Design review of an antibody Fv against a Blautia producta transposon-transfer assisting protein

The starting design was an antibody Fv that sat across helices and acidic loops of the transposon-transfer assisting protein from Blautia producta. All structures and binding outcomes described here were computational predictions, not experimental measurements.

Target sequence: MIVNNVEMLNLMCIFNHSGRKVLAEDISASLPYIDDQDMAELMKQTILLLEEMSEEDFAELVFVPAEEEDEPDWEGLI

Starting design: VH: QVQLQQSGPELVRPGVSVKISCKGSGYRFTRSYIHWVKQSHAESLEWIGVIKPRNGETNYNQKFKDKATMTVDISSSTAYLELARLTSEDSAIYYCARSRSPFRSFIYWGQGTLVTVSS VL: DIVMTQTPKFLLVSAGDKVTITCKASQSVFNILTWYQQKPGQSPKLLIYYSYNRYTGVPDRFTGSGYGTDFTFTISTVQAEDLAVYFCQQHFFSRSTFGGGTKVEIK

Predicted starting complex, target first:
């Protein structure tokens, strides 16, 4: 399973990503504190992705956050 | 080439309201968040709140909820901060700053707008 | 309310000295902790994001570390142009908060 959403990868980078289960647990524990609906939805989708992901796929992830510069958001063009 | 250009300094009397602007350019205005930050002196930064230009949703620091009103005009790519019933405690530099998402840092800042409240 | 306690408030140092600044959060902010530099008369400038990642163009002498509640910012060999106020910021919870700032002066 390939993570192709930069915001999901950045989200994973800011929590403890030493293991798939720990990461999902930390995101879940943080969710009640999030007021932004778009961010809360991203967190829920990320938890689901982690639950569906194999340990082999998780081990292949590279946890390097995107730069804090804007990238073109071509999804908004639609 | 991303820029946030703020309106000029304001010198106002107590009790008046002021509205300062922050024009964004070089990026898609609706793809980000605009934050407002108050600096009362060199060692004091206070987050006022954030507005999402795409739909106008706001989240305020409770300290500023009755003082500040944030709005946007998408057609001009401009965010506004209105400060009501000014007192000397509102004298400060006010910055706008941009983030791409709630968890990202503020890379681009406006130049600041000095508000001076004097009698 | 997440309180960011930043220490020290003031440093007077010589060029070449090591500067260490700490921020302590009243509860975990994971690694969503940013360090800014603000030179006199300028807007804040991003130095370090996600606790320890240097922003593009930031010199190696600036480093950060920490996770959860305890964060450290270091200038390994301070230079004259590093005269500024430094701020930490948490921006994880709905409300962002800044540390109280550290003024660094070079004698």
């Amino acid at each position: 399973m390939i993570v192709n959403n930069v915001e999901m990868l950045n989200l994973m980078c800011i929590f403890n990503h030493s293991g798939r289960k720990v990461l999902a647990e930390d995101i879940s524990a943080s969710l009640p504190y999030i007021d932004d609906q778009d961010m809360a939805e991203l967190m829920k989708q990320t938890i689901l992705l982690l639950e569906e992901m194999s340990e082999e796929d998780f081990a292949e992830l590279v946890f390097v956050p995107a730069e804090e510069e804007d990238e073109p958001d071509w999804e908004g063009l639609i | 080439q991303v820029q946030l250009q703020q309106s000029g300094p304001e010198l106002v009397r107590p009790g008046v309201s002021v509205k300062i602007s922050c024009k964004g350019s070089g990026y898609r205005f609706t793809r980000s968040y605009i934050h407002w930050v108050k600096q009362s002196h060199a060692e004091s930064l206070e987050w006022i709140g954030v507005i999402k230009p795409r739909n106008g949703e706001t989240n305020y620091n409770q300290k500023f909820k009755d003082k500040a009103t944030m709005t946007v005009d998408i057609s001009s790519s401009t965010a506004y901060l209105e400060l009501a019933r000014l007192t000397s405690e509102d004298s400060a530099i006010y910055y706008c700053a941009r983030s791409r998402s709630p968890f990202r840092s503020f890379i681009y800042w406006g130049q600041g707008t000095l508000v001076t409240v004097s009698s | 309310d997440i309180v960011m306690t930043q220490t020290p408030k003031f440093l007077l140092v010589s060029a070449g000295d090591k500067v260490t600044i700490t921020c302590k959060a009243s509860q975990s902010v994971f690694n969503i902790l940013t360090w800014y530099q603000q030179k006199p008369g300028q807007s804040p400038k991003l130095l370090i994001y996600y606790s320890y990642n240097r922003y593009t163009g930031v010199p190696d002498r600036f480093t950060g570390s920490g996770y959860g509640t305890d964060f450290t910012f270091t200038i390994s060999t301070v230079q004259a142009e590093d005269l500024a106020v430094y701020f930490c910021q948490q921006h994880f919870f709905s409300r962002s908060t800044f540390g109280g700032g550290t003024k660094v002066e070079i004698k």

Heavy- and light-chain residues carry the prefixes H: and L:, and target residues carry none. Numbering is sequential along each chain rather than by an antibody scheme.

The light chain gathered around Ile14 and Phe15, while H:Phe103 in CDR-H3 lay against Leu11, Ile14, Ile34 and Met39. H:Lys52 and H:Arg54 formed salt bridges with Asp38, and H:Arg104 with Glu7. This design was the first reference, the running best against which each variant was compared.

Variant 1 changed L:Ile32 to Phe in CDR-L1, where the isoleucine rested on Ile14. It was inferior by the score. No reliable pose emerged, so crowding by the larger ring was only a possible explanation.

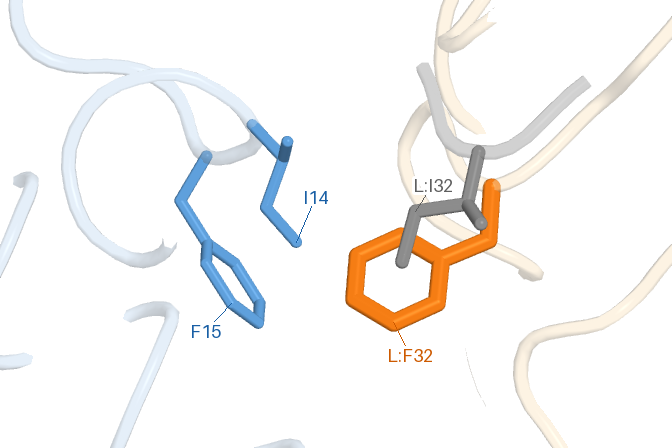
L:Ile32 to Phe beside Ile14 and Phe15, with the old side chain gray, the new one orange and target residues blue. Each close-up shows one of several predicted models, with close polar atoms joined by dashes; some don't hold up in repeat predictions, and the text doesn't count them.

Variant 2 combined H:Pro102 to Ser with L:Ile32 to Ala. The CDR-H3 proline had lain against Asp36 and Met39, and the isoleucine against Ile14. The calculation favored the pair, which became the reference. The serine hydrogen-bonded to Asp36, the alanine only grazed Ile14, and L:Phe30 gained contact with Ile14. A hydroxyl beside an acid and extra room near Ile14 could both have helped, but neither edit was tested alone.

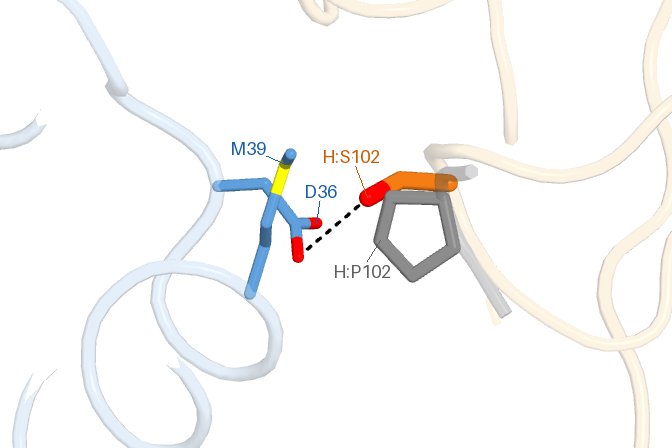
H:Pro102 to Ser, with Asp36 and Met39.

Variant 3 changed H:Phe103 to Ala, removing a ring that now touched Asn10, Leu11, Ile14, Met39 and Leu42. The calculation disfavored it. Alanine merely brushed Asn10 and Glu68, probably leaving this largely hydrophobic patch unfilled.

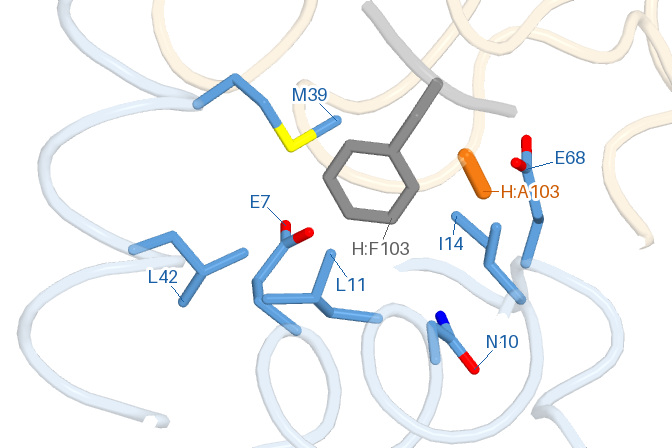
H:Phe103 to Ala, with Asn10, Leu11, Ile14, Met39 and Leu42 among the residues shown.

Variant 4 paired H:Tyr108 to Arg with L:Tyr49 to Arg. The first tyrosine, in CDR-H3, hardly reached Glu68; the second, in the framework, leaned on Pro65 and Glu67. The pair was inferior by the score. H:Arg108 formed a salt bridge with Glu69 and L:Arg49 bonded to the Ala66 backbone, but these gains may not have repaid the lost aromatic packing.

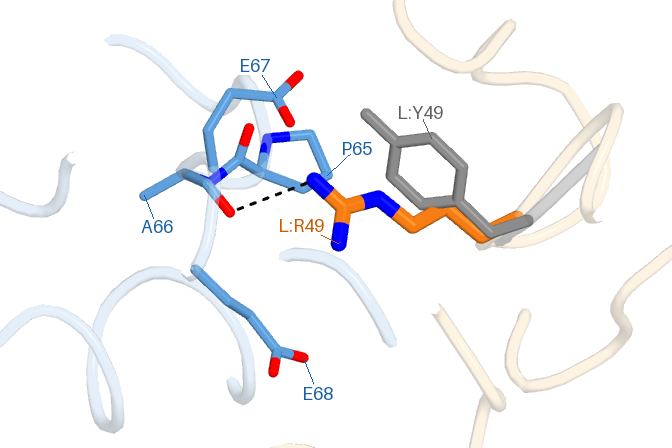
L:Tyr49 to Arg, with Pro65, Ala66, Glu67 and Glu68.

Variant 5 changed L:Asn31 to Trp. This CDR-L1 asparagine touched Ile14 and hydrogen-bonded to the backbones of Cys13 and Ile14. The score was essentially unchanged, and the reference stayed. Tryptophan kept the main-chain bond to Ile14 and spread over Phe15, Asn16 and His17, perhaps offsetting the lost Cys13 bond.

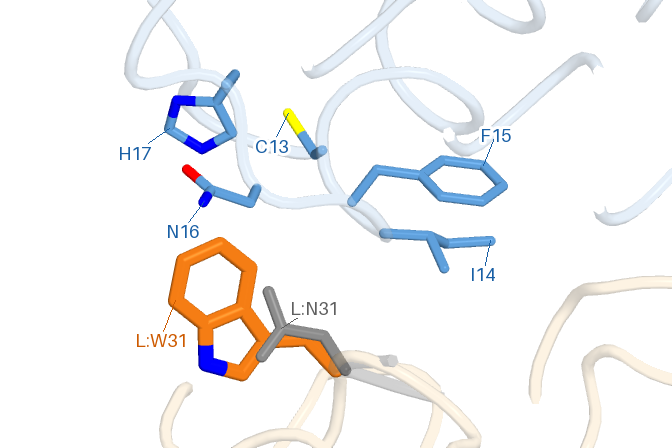
L:Asn31 to Trp, with Cys13 through His17.

Variant 6 changed L:Ala32 to Phe, where alanine had little contact with Ile14. It was strongly disfavored. The ring reached Ile14, Phe15 and Met39, but the pose shifted, L:Phe30 left Ile14 and Phe15, and L:Asn31 lost its Cys13 bond. Together with variant 1, this suggested that a ring here displaced useful neighbors.

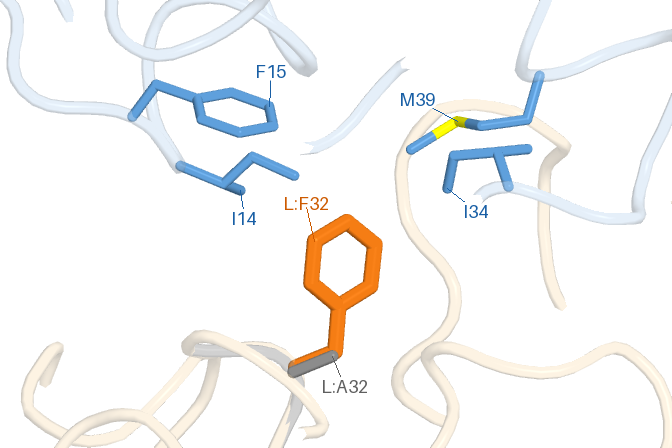
L:Ala32 to Phe near Ile14, Phe15, Ile34 and Met39, with the old binder laid onto the new pose.

Variant 7 joined H:Phe103 to Pro with L:Asn31 to Ile, replacing the ring on the Leu11 and Met39 patch and the asparagine bonded to Cys13 and Ile14. It was far inferior by the score. Proline touched only Asn10, isoleucine touched Ile14 without either bond, and L:Tyr67 lost Phe15 and Asn16. Both sites probably suffered, in unknown proportions.

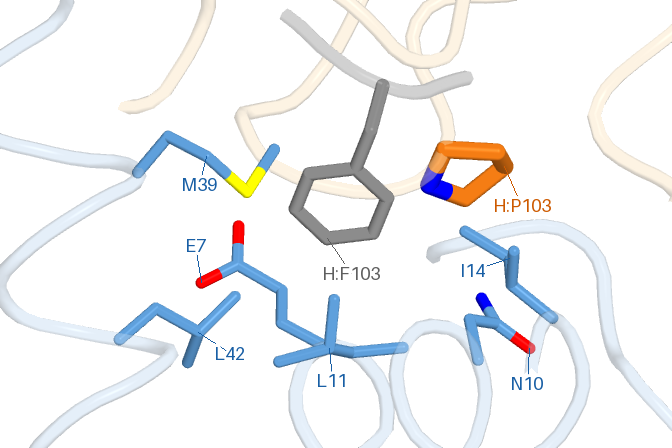
H:Phe103 to Pro, with Asn10, Leu11, Ile14, Met39 and Leu42 among the residues shown.

Variant 8 changed L:Tyr50 to Asp in CDR-L2. The tyrosine had covered Asn10, Cys13, Ile14 and Pro65 and bonded to the Asn10 backbone. The calculation disfavored this by a wide margin. Aspartate scarcely reached Ile14 and Pro65. A short, negative side chain was presumably a poor cover for a mostly nonpolar spot on an acidic protein.

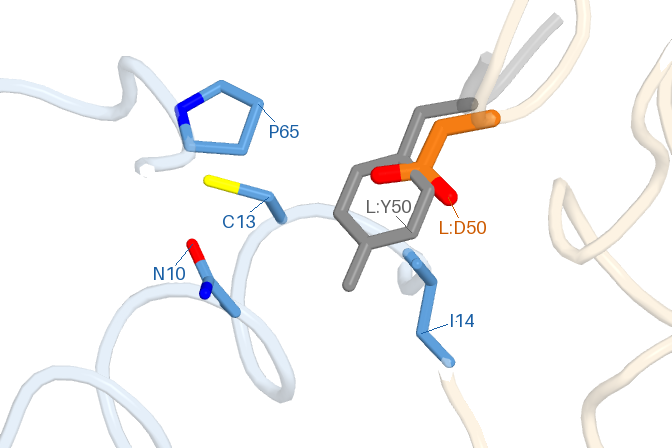
L:Tyr50 to Asp, with Asn10, Cys13, Ile14 and Pro65.

Variant 9 combined H:Ser101 to Gly with H:Phe103 to Leu. The serine had hydrogen-bonded to Glu7, next to the ring's hydrophobic patch. The result was inferior by the score. Glycine lost the bond, and leucine retained Asn10 and Met39 but not Leu11, Ile14 or Leu42. Either loss could have been responsible.

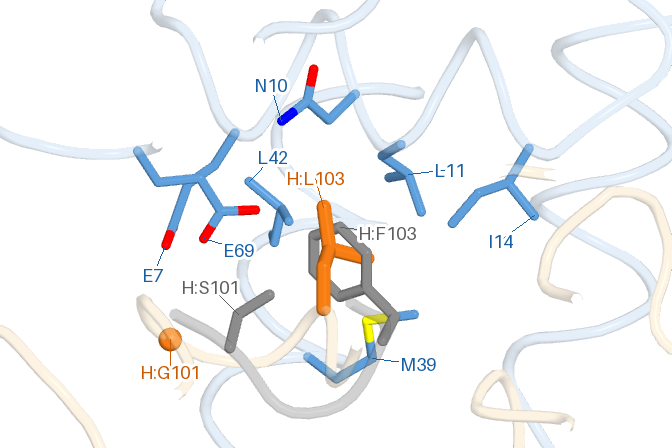
H:Ser101 to Gly and H:Phe103 to Leu, with residues including Glu7, Asn10, Leu11, Ile14, Met39 and Leu42.

Variant 10 changed L:Phe30 to His in CDR-L1, where the ring lay on Ile14 and Phe15. It was superior by the score and became the reference. Histidine kept both contacts and added a hydrogen bond to Ser30, as a polar ring can at the edge of a hydrophobic patch. The pose also shifted, so that bond may have been only part of the gain. H:Arg28 now engaged Asp70, H:Arg98 paired with Glu67, and H:Phe103 lay along the acidic C-terminal loop.

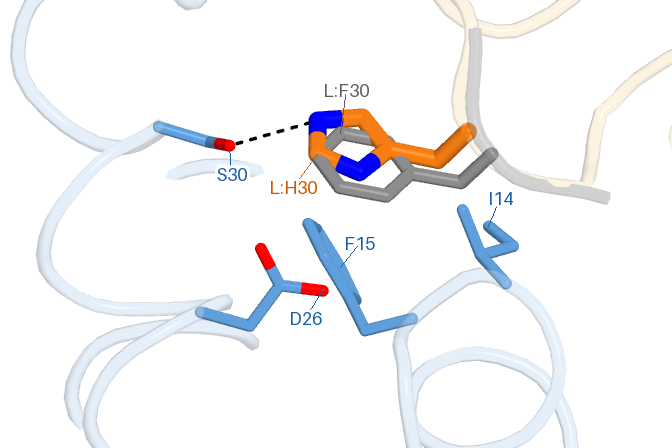
L:Phe30 to His, with Ile14, Phe15, Asp26 and Ser30.

Variant 11 changed H:Phe103 to Ile. In its new place the phenylalanine rested on Pro65, Ala66 and Glu67, with a backbone bond to Glu68. The calculation heavily disfavored the edit. Isoleucine touched only Asn10, and H:Arg28, H:Arg98 and H:Arg100 lost contacts with the acidic loop. Hydrophobicity alone seemed insufficient; the ring's size and shape probably mattered.

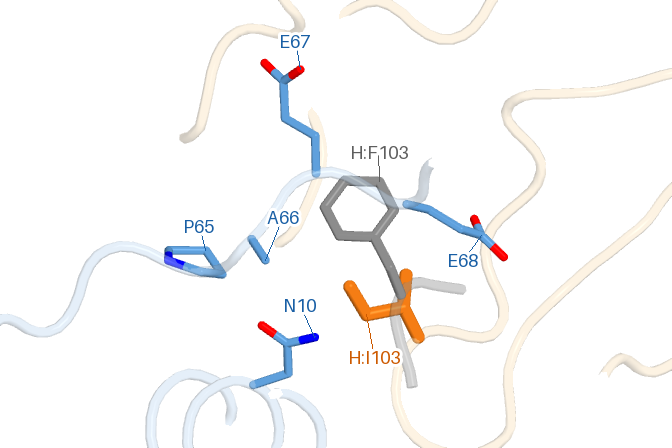
H:Phe103 to Ile, with Asn10 and Pro65 through Glu68.

Variant 12 changed L:Tyr52 to Arg, at a CDR-L2 position that just skimmed His17. It proved inferior by the score. Arginine found no stable partner, while H:Ser101 and H:Ser102 lost bonds to Glu68. The local contacts did not explain that distant effect.

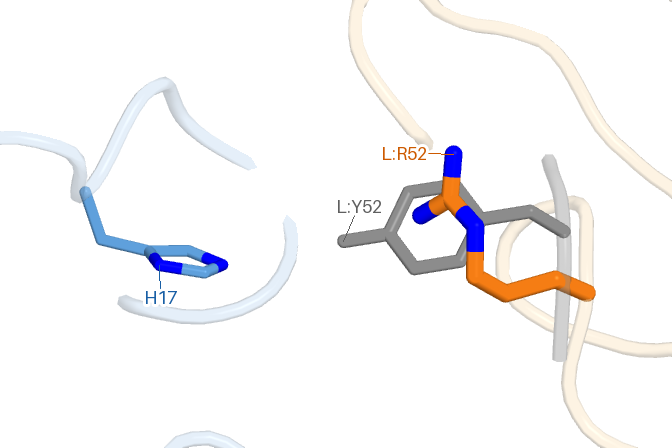
L:Tyr52 to Arg, with His17.

Variant 13 paired H:Arg28 to Thr with H:Phe103 to Leu. The CDR-H1 arginine had a backbone bond to Asp70 and a salt bridge with Asp73, and the ring lined Pro65 through Glu67. The pair was strongly disfavored. Threonine made no lasting contact, leucine touched only Asn10, and the H:Arg98 bridge to Glu67 disappeared. A weaker predicted hold on the acidic loop was the likely cause, though the edits could not be judged separately.

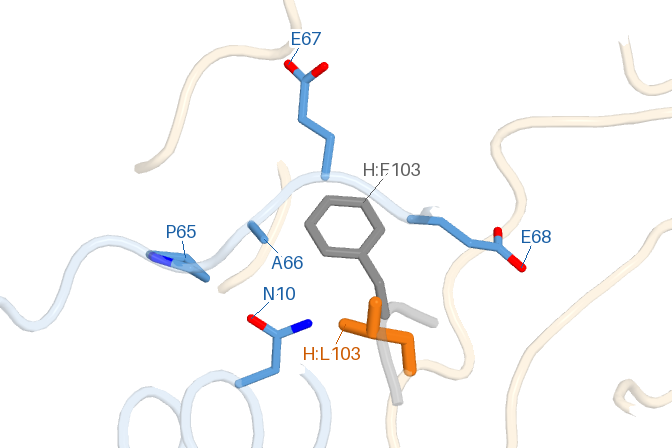
H:Phe103 to Leu, with Asn10 and Pro65 through Glu68.

Variant 14 changed L:Phe93 to Arg in CDR-L3, where the ring made only glancing contact with Tyr33 and Asp35. It scored about level with the reference and was not kept. Arginine bonded to the Tyr33 backbone but formed no salt bridge, consistent with a tolerant, peripheral position.

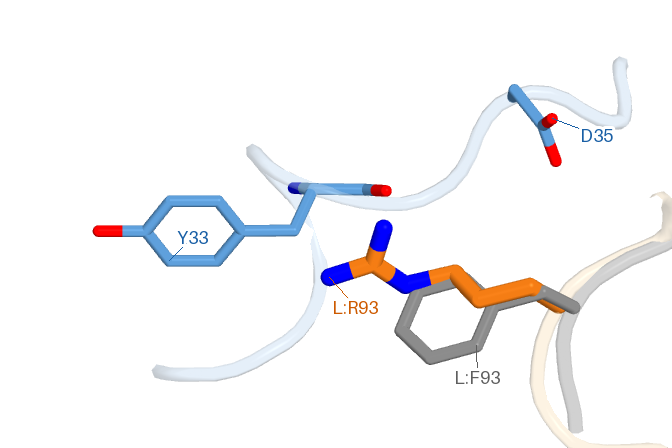
L:Phe93 to Arg, with Tyr33 and Asp35.

Variant 15 changed L:Tyr49 to Phe. The tyrosine now both rested on Pro65 and hydrogen-bonded to its backbone. The calculation disfavored the edit. Phenylalanine preserved the packing without the bond, and H:Phe103 lost its bond to Glu68, suggesting that the hydroxyl helped position this target loop.

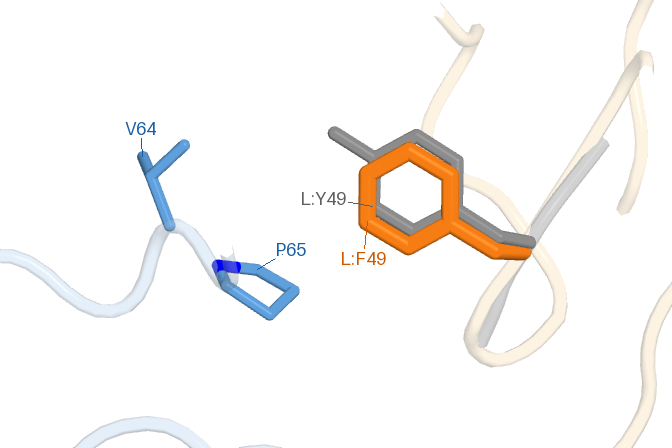
L:Tyr49 to Phe, with Val64 and Pro65.

Variant 16 combined H:Phe103 to His with L:Phe92 to Glu. The first ring lined Pro65 through Glu67; the second, in CDR-L3, covered Ile14, Phe15, Ile34 and Met39. By the score, the pair was far inferior. The pose moved, histidine settled on Ile14, and glutamate only grazed Tyr33. Exchanging hydrophobic cover for a negative charge was plausibly costly, but its share was not isolated.

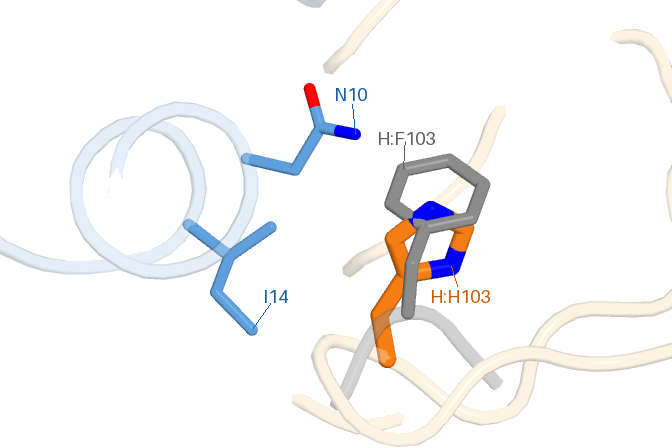
H:Phe103 to His near Asn10 and Ile14, with the old binder laid onto the new pose.

Variant 17 joined H:Ser102 to Leu with L:Asn31 to Tyr. The serine by now touched Glu7 and bonded to Asn10 and Glu68, while the asparagine still held the Cys13 and Ile14 backbones. The calculation disfavored the pair. In a shifted pose, leucine lay against Asp36, and tyrosine lost the Cys13 bond while reaching Phe15 and His17. Since tryptophan had been tolerated at L:31, the serine's lost bonds were the likelier cause, although that earlier comparison used a different reference.

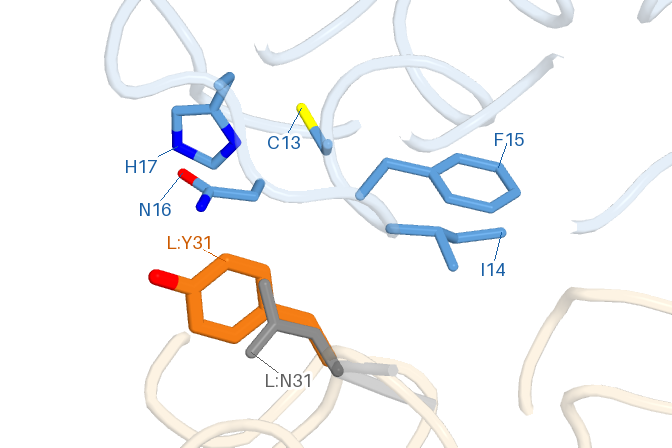
L:Asn31 to Tyr, with Cys13 through His17.

The best design overall was variant 10, carrying H:Pro102 to Ser, L:Ile32 to Ala and L:Phe30 to His. It was far superior to the start by the score, and its interface was predicted with confidence.

Final design: VH: QVQLQQSGPELVRPGVSVKISCKGSGYRFTRSYIHWVKQSHAESLEWIGVIKPRNGETNYNQKFKDKATMTVDISSSTAYLELARLTSEDSAIYYCARSRSSFRSFIYWGQGTLVTVSS VL: DIVMTQTPKFLLVSAGDKVTITCKASQSVHNALTWYQQKPGQSPKLLIYYSYNRYTGVPDRFTGSGYGTDFTFTISTVQAEDLAVYFCQQHFFSRSTFGGGTKVEIK

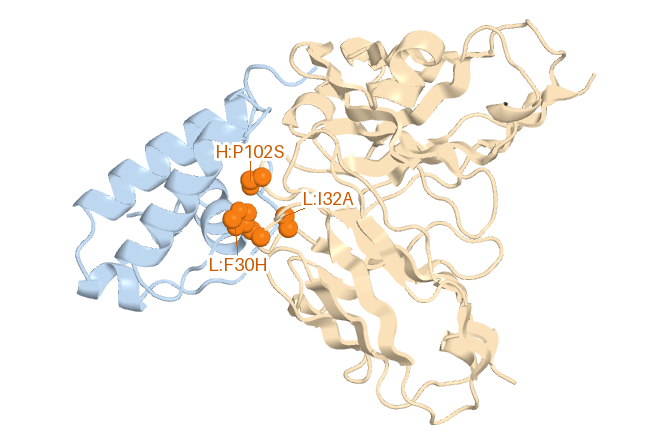
The whole final complex, with the target pale blue, the binder pale orange and side chains that differ from the start as orange spheres.

The predictions favored a binder that covered the hydrophobic surface around Ile14 and Phe15 while holding the acidic loop beyond Pro65. The best-supported side chains were phenylalanine at H:103, tyrosine at L:50, tyrosine with its hydroxyl at L:49, and a polar ring at L:30 within reach of Ser30. Evidence from paired edits also pointed to a small residue at L:32, serines at H:101 and H:102 for Glu7, Asn10 and Glu68, phenylalanine at L:92, and arginine at H:28. In the final model, H:Arg31, H:Arg98 and H:Arg100 met the acidic loop and H:Lys52 and H:Arg104 met Asp36, though none was varied. L:31 tolerated tryptophan and L:93 arginine. The calculations argued against a bulky ring at L:32, smaller replacements for H:Phe103, acids in place of the aromatic cover, and adding arginines simply because the target is acidic.